Computational notebook: a helical minibinder against molybdopterin synthase

The target was the catalytic subunit of molybdopterin synthase, an enzyme that helps build the molybdenum cofactor; the chain used may be one domain of it. The binder was a minibinder of 94 residues, and three of its helices (2, 3 and 4) faced the target.

Target sequence: MGIRVQVAAFDPGAELNALHAANVGVGAVVGFAGYVRDFNEGREVGGMFLEHYPGMTEKALGKIADEAAQRWPLLRLEILHRIGRLEPGEPIVFVGTASAHRQAAFDACAFVMDYLKTRAPFWKKEDTGEGPRWVEGRDSDQAAARRW

Starting binder sequence: SKKLKLYFKIKEIIDKKAEEVMEKVDEVDKELVKKILKEIDEKIKKLEEDPKYMEKNWAAVAKFVFAARMFYKLSGDEELKKLVEELAKELLKQ

In silico complex, binder last:
Amino acid sequence: MGIRVQVAAFDPGAELNALHAANVGVGAVVGFAGYVRDFNEGREVGGMFLEHYPGMTEKALGKIADEAAQRWPLLRLEILHRIGRLEPGEPIVFVGTASAHRQAAFDACAFVMDYLKTRAPFWKKEDTGEGPRWVEGRDSDQAAARRW
Amino acid sequence: SKKLKLYFKIKEIIDKKAEEVMEKVDEVDKELVKKILKEIDEKIKKLEEDPKYMEKNWAAVAKFVFAARMFYKLSGDEELKKLVEELAKELLKQ
Repeated sequence: MGIRVQVAAFDPGAELNALHAANVGVGAVVGFAGYVRDFNEGREVGGMFLEHYPGMTEKALGKIADEAAQRWPLLRLEILHRIGRLEPGEPIVFVGTASAHRQAAFDACAFVMDYLKTRAPFWKKEDTGEGPRWVEGRDSDQAAARRW
Repeated sequence: SKKLKLYFKIKEIIDKKAEEVMEKVDEVDKELVKKILKEIDEKIKKLEEDPKYMEKNWAAVAKFVFAARMFYKLSGDEELKKLVEELAKELLKQ
């Protein structure tokens, strides 16, 4: 399992391809990539800044990854999250799962994303046409996490 | 326990400084301070109801520590910074 928290940009396509990584036991890969949008909640967004706590963030993501690995027979699980300054159109997060069969890969990826949205300690400050603002968590994210 | 004392001491300092910090920060950061206070209060309330709450819930731990870190960045309080860093060190030993 891999946990990466980084300032540097990444290529979601390369991350997806790496999940198989010439392992013929992998029958399915599932990848999720989240991106910075140029519009949110009726406002133009010129970018954002993600705050985190080094060390604590990685451990929190590791706990989520450990739970997923206990529930599903994964051959590989990757979580990559950016922090710092992000511009519209840039990828923010990648979650990748690899397994022998598709259902485990799908379920584990959804589980990790639902828990990441509610358990990972990121605070987001968006640049909007009305000035910068801190973004609150969504009730739909809490409901999605509770199904698991 | 050592961690339990740190949680409550951090809460105490944040409460004591909350009004001062709210008055000095820009309008956008007033919303941040409100979020910090809500997060800290919520976690401490649960900890008061169950002293093992933080041991059972790493997400709560991470959210508390992160909120406290953001507060000391806004306040510049060196005592708070030292306590948050001590708590983080204790938590990362596990």

The site mixed greasy, aromatic and charged residues. Target strands supplied Glu51, Trp123, Lys125, Pro132 and Trp134; target helices supplied Met56, Lys59, Ala60, Lys63, Thr118 and Arg119; loops added His52, Tyr53, Gly55, Ala120, Pro121, Phe122, Val135 and Glu136. In the starting model, binder helix 2 lay against the two tryptophans, helix 3 ran from Lys59 and Met56 across to Glu51 and Trp123, and helix 4 covered Met56 and Lys59.

Structures and outcomes alike were computed by a prediction model, not measured, and real binding may differ. Each candidate was compared with the parent sequence, the best design up to that point.

1. The first candidate put phenylalanine in place of Arg69 and methionine in place of Leu92. Arg69, on binder helix 3, hydrogen-bonded through its side chain to the backbone of target His52 and touched target Tyr53; Leu92, on helix 4, lay on target Met56 and Lys59. The modelled interaction was essentially unchanged, so the parent sequence stayed. Phe69 kept Tyr53 but lost the hydrogen bond, while Met92 added Gly55 and a hydrogen bond from its own backbone to Lys59. These losses and gains may have offset each other.

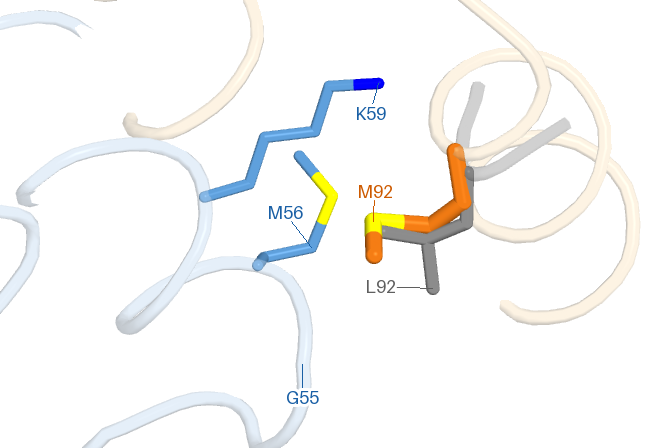
Methionine in place of Leu92 (old side chain gray, new one orange), with target residues Gly55, Met56 and Lys59 in blue. Only one of the repeated predictions is pictured each time, with dashes for its possible hydrogen bonds; the description keeps to bonds found in a majority of the models.

2. Here tyrosine alone replaced Arg69, the helix 3 residue bonded to the backbone of target His52 and resting on target Tyr53. The candidate was predicted to bind about as well as the parent sequence, which was kept. Tyr69 held on to Tyr53 without the His52 bond. An aromatic ring beside another probably made up for the lost polar contact.

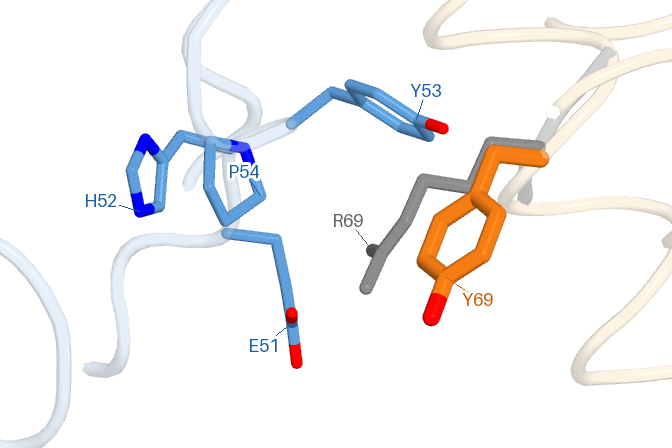
Tyrosine in place of Arg69, near target residues Glu51, His52, Tyr53 and Pro54.

3. This candidate carried serine in place of Asp29 and glutamate in place of Leu92. Asp29, on helix 2, hydrogen-bonded to target Trp134; Leu92 covered target Met56 and Lys59. The pair was predicted to destabilize the complex severely, and neither mutation was carried forward. The model no longer placed either residue reliably against the target. A charged side chain facing greasy Met56 is a plausible cause, but the two mutations were not separated.

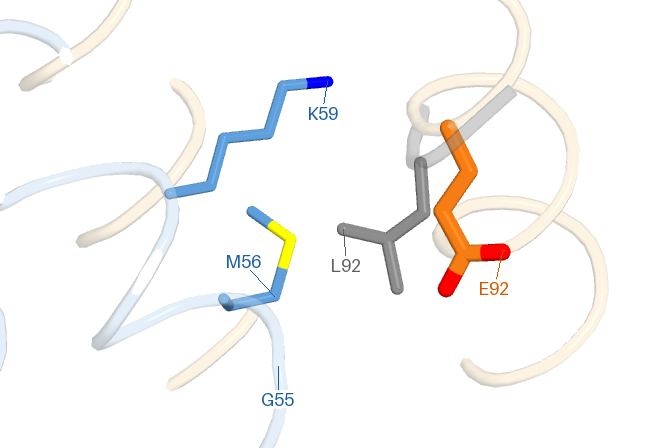
Glutamate in place of Leu92, near target residues Gly55, Met56 and Lys59.

4. Asparagine was placed at Lys35 on helix 2. The lysine touched target Trp123, Trp134 and Glu136, and its side chain hydrogen-bonded to the backbone of Trp134 and Val135. In the prediction the candidate ran level with the parent sequence, which was retained. Asn35 kept Trp123 and Glu136, gaining a hydrogen bond to the latter, but lost Trp134 and both backbone partners. One polar residue had apparently done roughly the work of another.

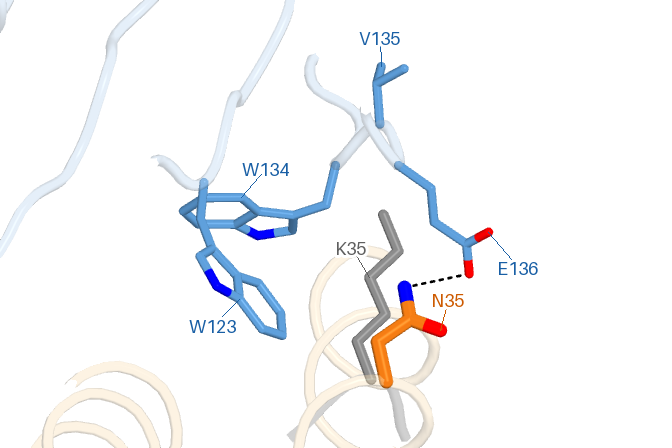
Asparagine in place of Lys35, near target residues Trp123, Trp134, Val135 and Glu136.

5. Two mutations came together: glutamate in place of Asp29, which hydrogen-bonded to target Trp134, and threonine in place of Ala59, a helix 3 residue touching target Arg119. No clear change in affinity was expected, and the parent sequence stood. Glu29 formed a salt bridge with target Lys125 in place of the Trp134 bond, and Thr59 still met Arg119. The new charge pairing may have balanced what was lost, including some contacts of binder Lys35 and Leu91.

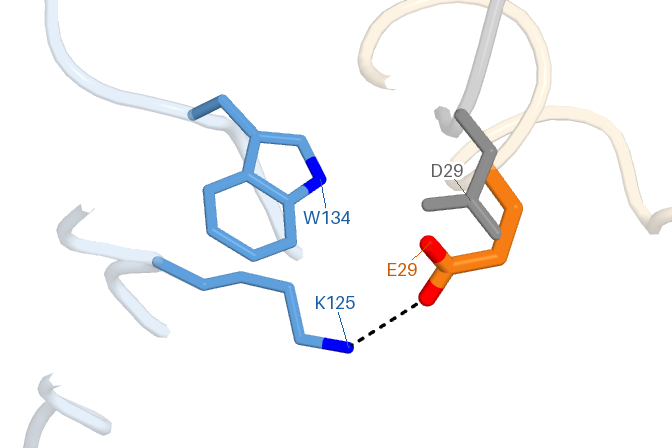
Glutamate in place of Asp29, near target residues Lys125 and Trp134.

6. Helix 4 received glutamate in place of Ala88 and asparagine in place of Leu92. Ala88 rested on target Tyr53, Leu92 on target Met56 and Lys59. The candidate fell far behind in the prediction, and the parent sequence was unchanged. Neither new residue had a dependable position in the model. Polar groups had replaced two greasy ones, which probably suited Met56 and Tyr53 poorly, though either mutation could have been responsible.

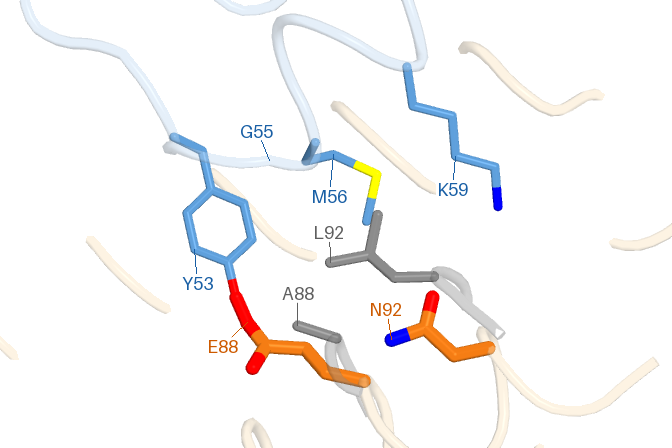
Asparagine in place of Leu92 and glutamate in place of Ala88, near target residues Tyr53, Gly55, Met56 and Lys59.

7. Leucine took the place of both Ala59, which touched target Arg119, and Ala88, which touched target Tyr53. The modelled interaction became much weaker, so both alanines stayed. Neither leucine could be placed with confidence. Since leucine is greasy but much larger than alanine, crowding is the likeliest explanation; which position suffered more cannot be told.

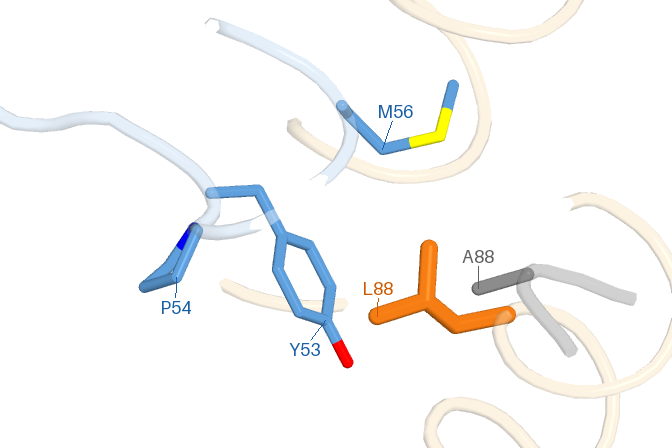
Leucine in place of Ala88, near target residues Tyr53, Pro54 and Met56.

8. Methionine replaced Lys35, and tyrosine replaced Arg69. Lys35 touched target Trp123, Trp134 and Glu136 and bonded to the backbone of Trp134 and Val135; Arg69 bonded to the backbone of His52 and touched Tyr53. This candidate came out ahead in the prediction, and both mutations entered the parent sequence. Met35 kept all three side-chain neighbours without the hydrogen bonds, and Tyr69 kept Tyr53. Tyrosine alone had made no clear difference, so methionine seems to have mattered, perhaps because its greasy chain suits the tryptophans. It was not tried alone.

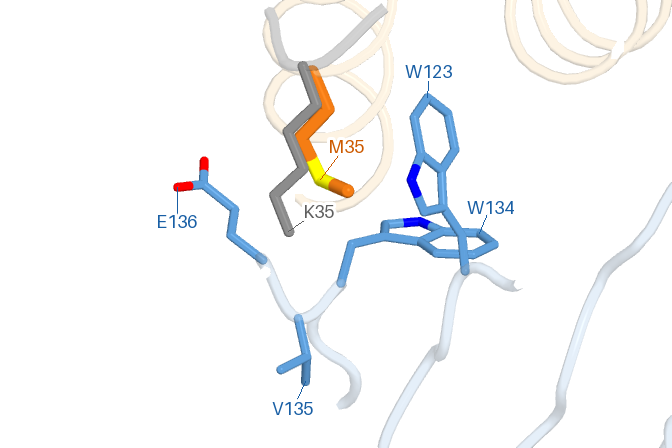
Methionine in place of Lys35, near target residues Trp123, Trp134, Val135 and Glu136.

9. Lysine was put in place of Leu32 and isoleucine in place of Val33, both on helix 2. Leu32 lay against target Trp123 and Trp134; Val33 had no steady target contact. The candidate underperformed in silico, and neither mutation was kept. Lys32 still touched both tryptophans and gained a salt bridge with target Glu51, yet binder Asp29 lost its bond to Trp134. A charge among aromatic rings may have cost more than the salt bridge returned.

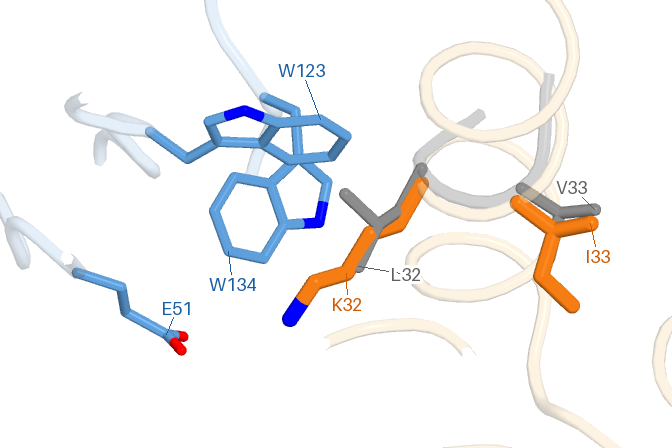
Lysine in place of Leu32 and isoleucine in place of Val33, near target residues Glu51, Trp123 and Trp134.

10. Leucine was substituted for Phe66, the helix 3 residue at the centre of the site, which touched target Glu51, His52, Tyr53, Pro121, Phe122 and Trp123. The mutation was predicted to stabilize the complex and joined the parent sequence. Leu66 kept every neighbour except Pro121, while binder Met70 lost Trp123. The contacts alone do not explain the gain; a smaller, still greasy side chain may simply fit better.

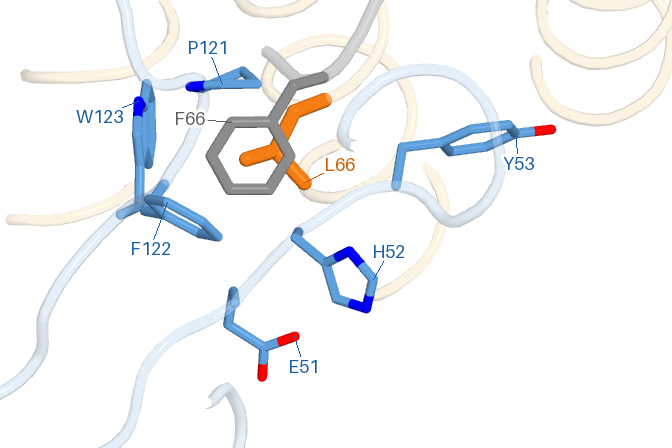
Leucine in place of Phe66, near target residues Glu51, His52, Tyr53, Pro121, Phe122 and Trp123.

11. Lysine stood in for Leu32 by itself, at the helix 2 position resting on target Trp123 and Trp134. Reduced affinity was expected, and leucine remained. Lys32 touched only Trp134, and no salt bridge appeared. Losing greasy contact with Trp123 fits the result, which also shows that lysine at this position is unfavorable in the prediction without any help from Ile33.

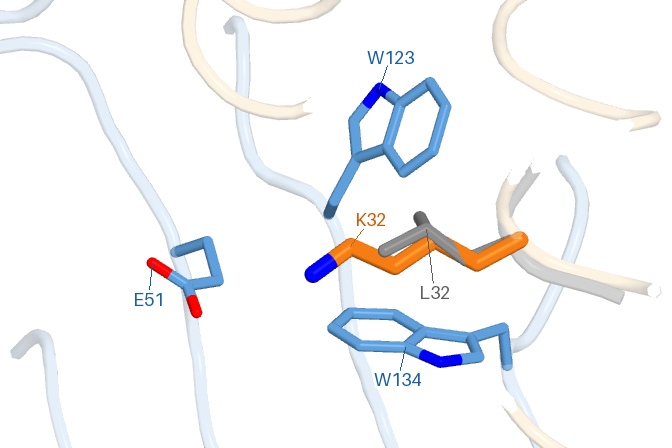
Lysine in place of Leu32, near target residues Glu51, Trp123 and Trp134.

12. Glutamine replaced Glu39, which touched target Trp123 from helix 2, and alanine replaced Val61, which only grazed target Met56 from helix 3. The pair was expected to enhance affinity, and both mutations were carried forward. Gln39 still met Trp123 and Ala61 still grazed Met56, so the contacts do not account for the improvement. Removing a negative charge beside the tryptophan may have helped, but the pair was never split.

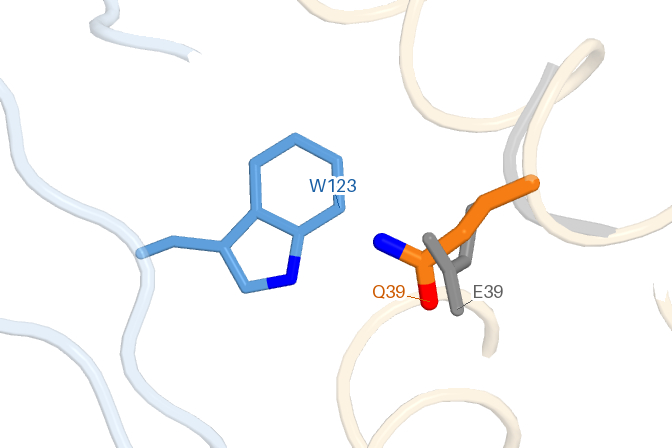
Glutamine in place of Glu39, near target residue Trp123.

13. Isoleucine was exchanged for Leu66, and valine for Leu91. Leu66 touched target Glu51, His52, Tyr53, Phe122 and Trp123; Leu91, on helix 4, touched target Met56. The modelled interaction grew weaker, and both leucines were retained. Ile66 lost Glu51 and Phe122 but gained Pro121, while Val91 kept Met56. The altered shape at position 66 may have fitted less well, though Val91 could share the blame.

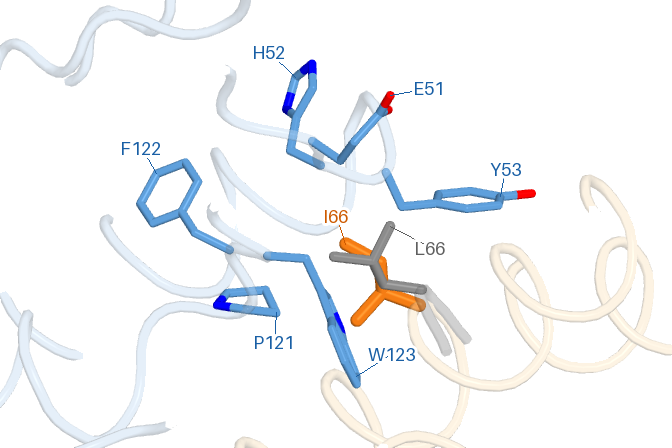
Isoleucine in place of Leu66, near target residues Glu51, His52, Tyr53, Pro121, Phe122 and Trp123.

14. Aspartate replaced Leu32, the neighbour of target Trp123 and Trp134, and phenylalanine replaced Leu92, which covered target Gly55, Met56 and Lys59. The candidate came out behind in the prediction and was set aside. Asp32 gained a salt bridge with target Lys125 and a hydrogen bond to Trp134 but lost Trp123; Phe92 kept all three neighbours. A charge in a largely aromatic setting is again a likely cause, with Phe92's share unknown.

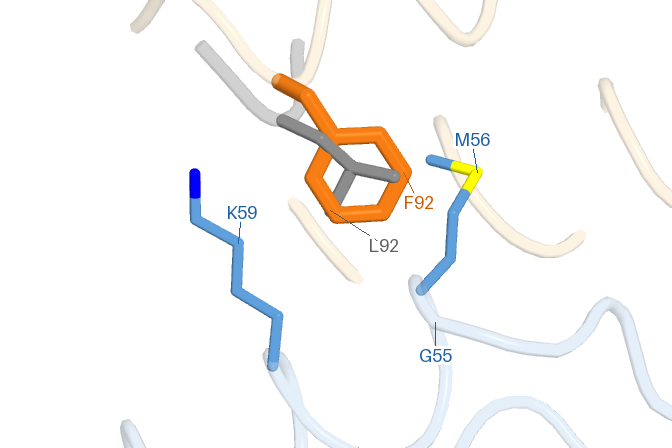
Phenylalanine in place of Leu92, near target residues Gly55, Met56 and Lys59.

15. Aspartate was introduced at Ala59, beside target Arg119, together with valine at Leu66, which touched target Glu51, His52, Tyr53, Phe122 and Trp123. Predicted affinity held steady, and the parent sequence was kept. Asp59 still touched Arg119; Val66 met only His52, Pro121 and Trp123. An acid near a basic arginine may have offset the smaller greasy surface.

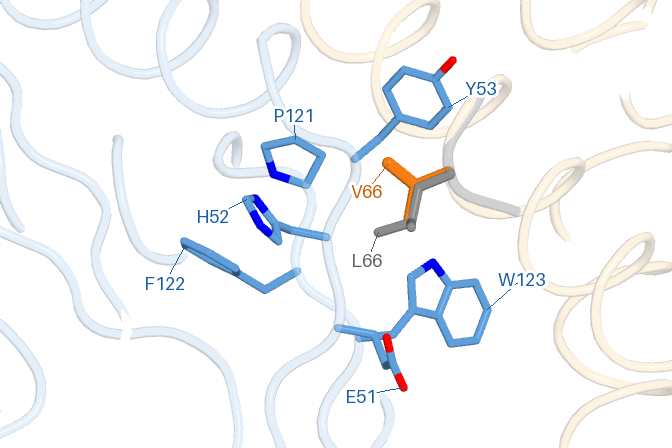
Valine in place of Leu66, near target residues Glu51, His52, Tyr53, Pro121, Phe122 and Trp123.

16. Serine replaced Val25, a loop residue with no steady target contact, and valine replaced Leu66, with its five target neighbours. The computed result was no clear change, so neither mutation was adopted. Val66 lost only Phe122, and Ser25 touched nothing steadily. Binder Lys38 gained a salt bridge with target Glu136, which may have compensated for the smaller side chain.

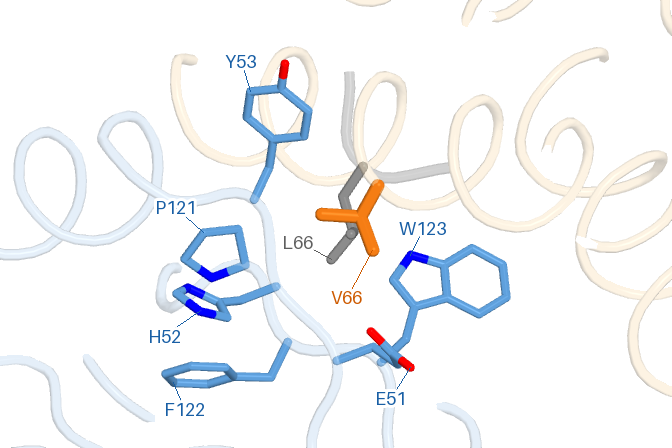
Valine in place of Leu66, near target residues Glu51, His52, Tyr53, Pro121, Phe122 and Trp123.

The best design overall was therefore the parent sequence left by the twelfth candidate. It carried Met35, Gln39, Ala61, Leu66 and Tyr69, and was predicted to bind far better than the starting design.

Final binder sequence: SKKLKLYFKIKEIIDKKAEEVMEKVDEVDKELVKMILKQIDEKIKKLEEDPKYMEKNWAAAAKFVLAAYMFYKLSGDEELKKLVEELAKELLKQ

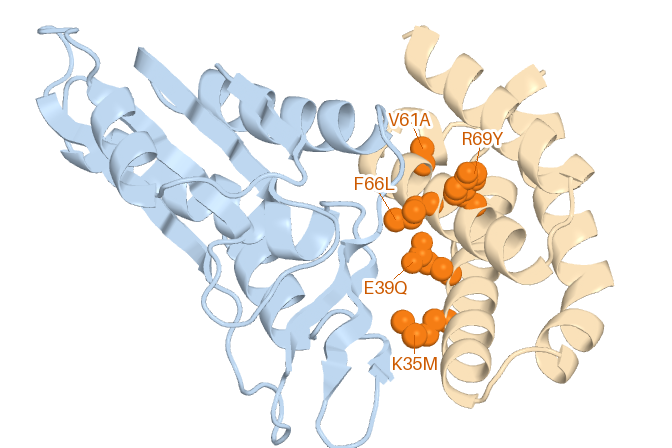
The whole final complex, target pale blue and binder pale orange, with the side chains that differ from the start as orange spheres.

What this target wants from a binder, as far as the predictions go, is a greasy helical face with charges kept to its edges. Against target Trp123 and Trp134, they favor leucine at position 32: lysine was worse even alone, and aspartate was worse alongside Phe92, despite new polar bonds. Methionine at 35 looks useful beside Tyr69, whereas lysine and asparagine there were about equal. At the centre, leucine at 66 beat phenylalanine on its own; valine held level in two pairs, and isoleucine did worse in one.

Near target Met56 and Lys59, position 92 appears to need a greasy side chain. Leucine served, methionine was tolerated, and glutamate and asparagine each appeared in a pair that failed badly. Small alanines are the safer choice at 88 and 59, although 59 accepted threonine or aspartate in mixed candidates. Position 69 can meet target Tyr53 with arginine or tyrosine about equally well. Gln39 and Ala61 are supported only as a pair. Binder Trp58, on Met56 and Lys59, and Lys73, paired with Glu51, held their contacts from start to finish but were never varied, so their importance remains an inference. Above all, the predictions advise against trading greasy contact with the tryptophans for a new salt bridge.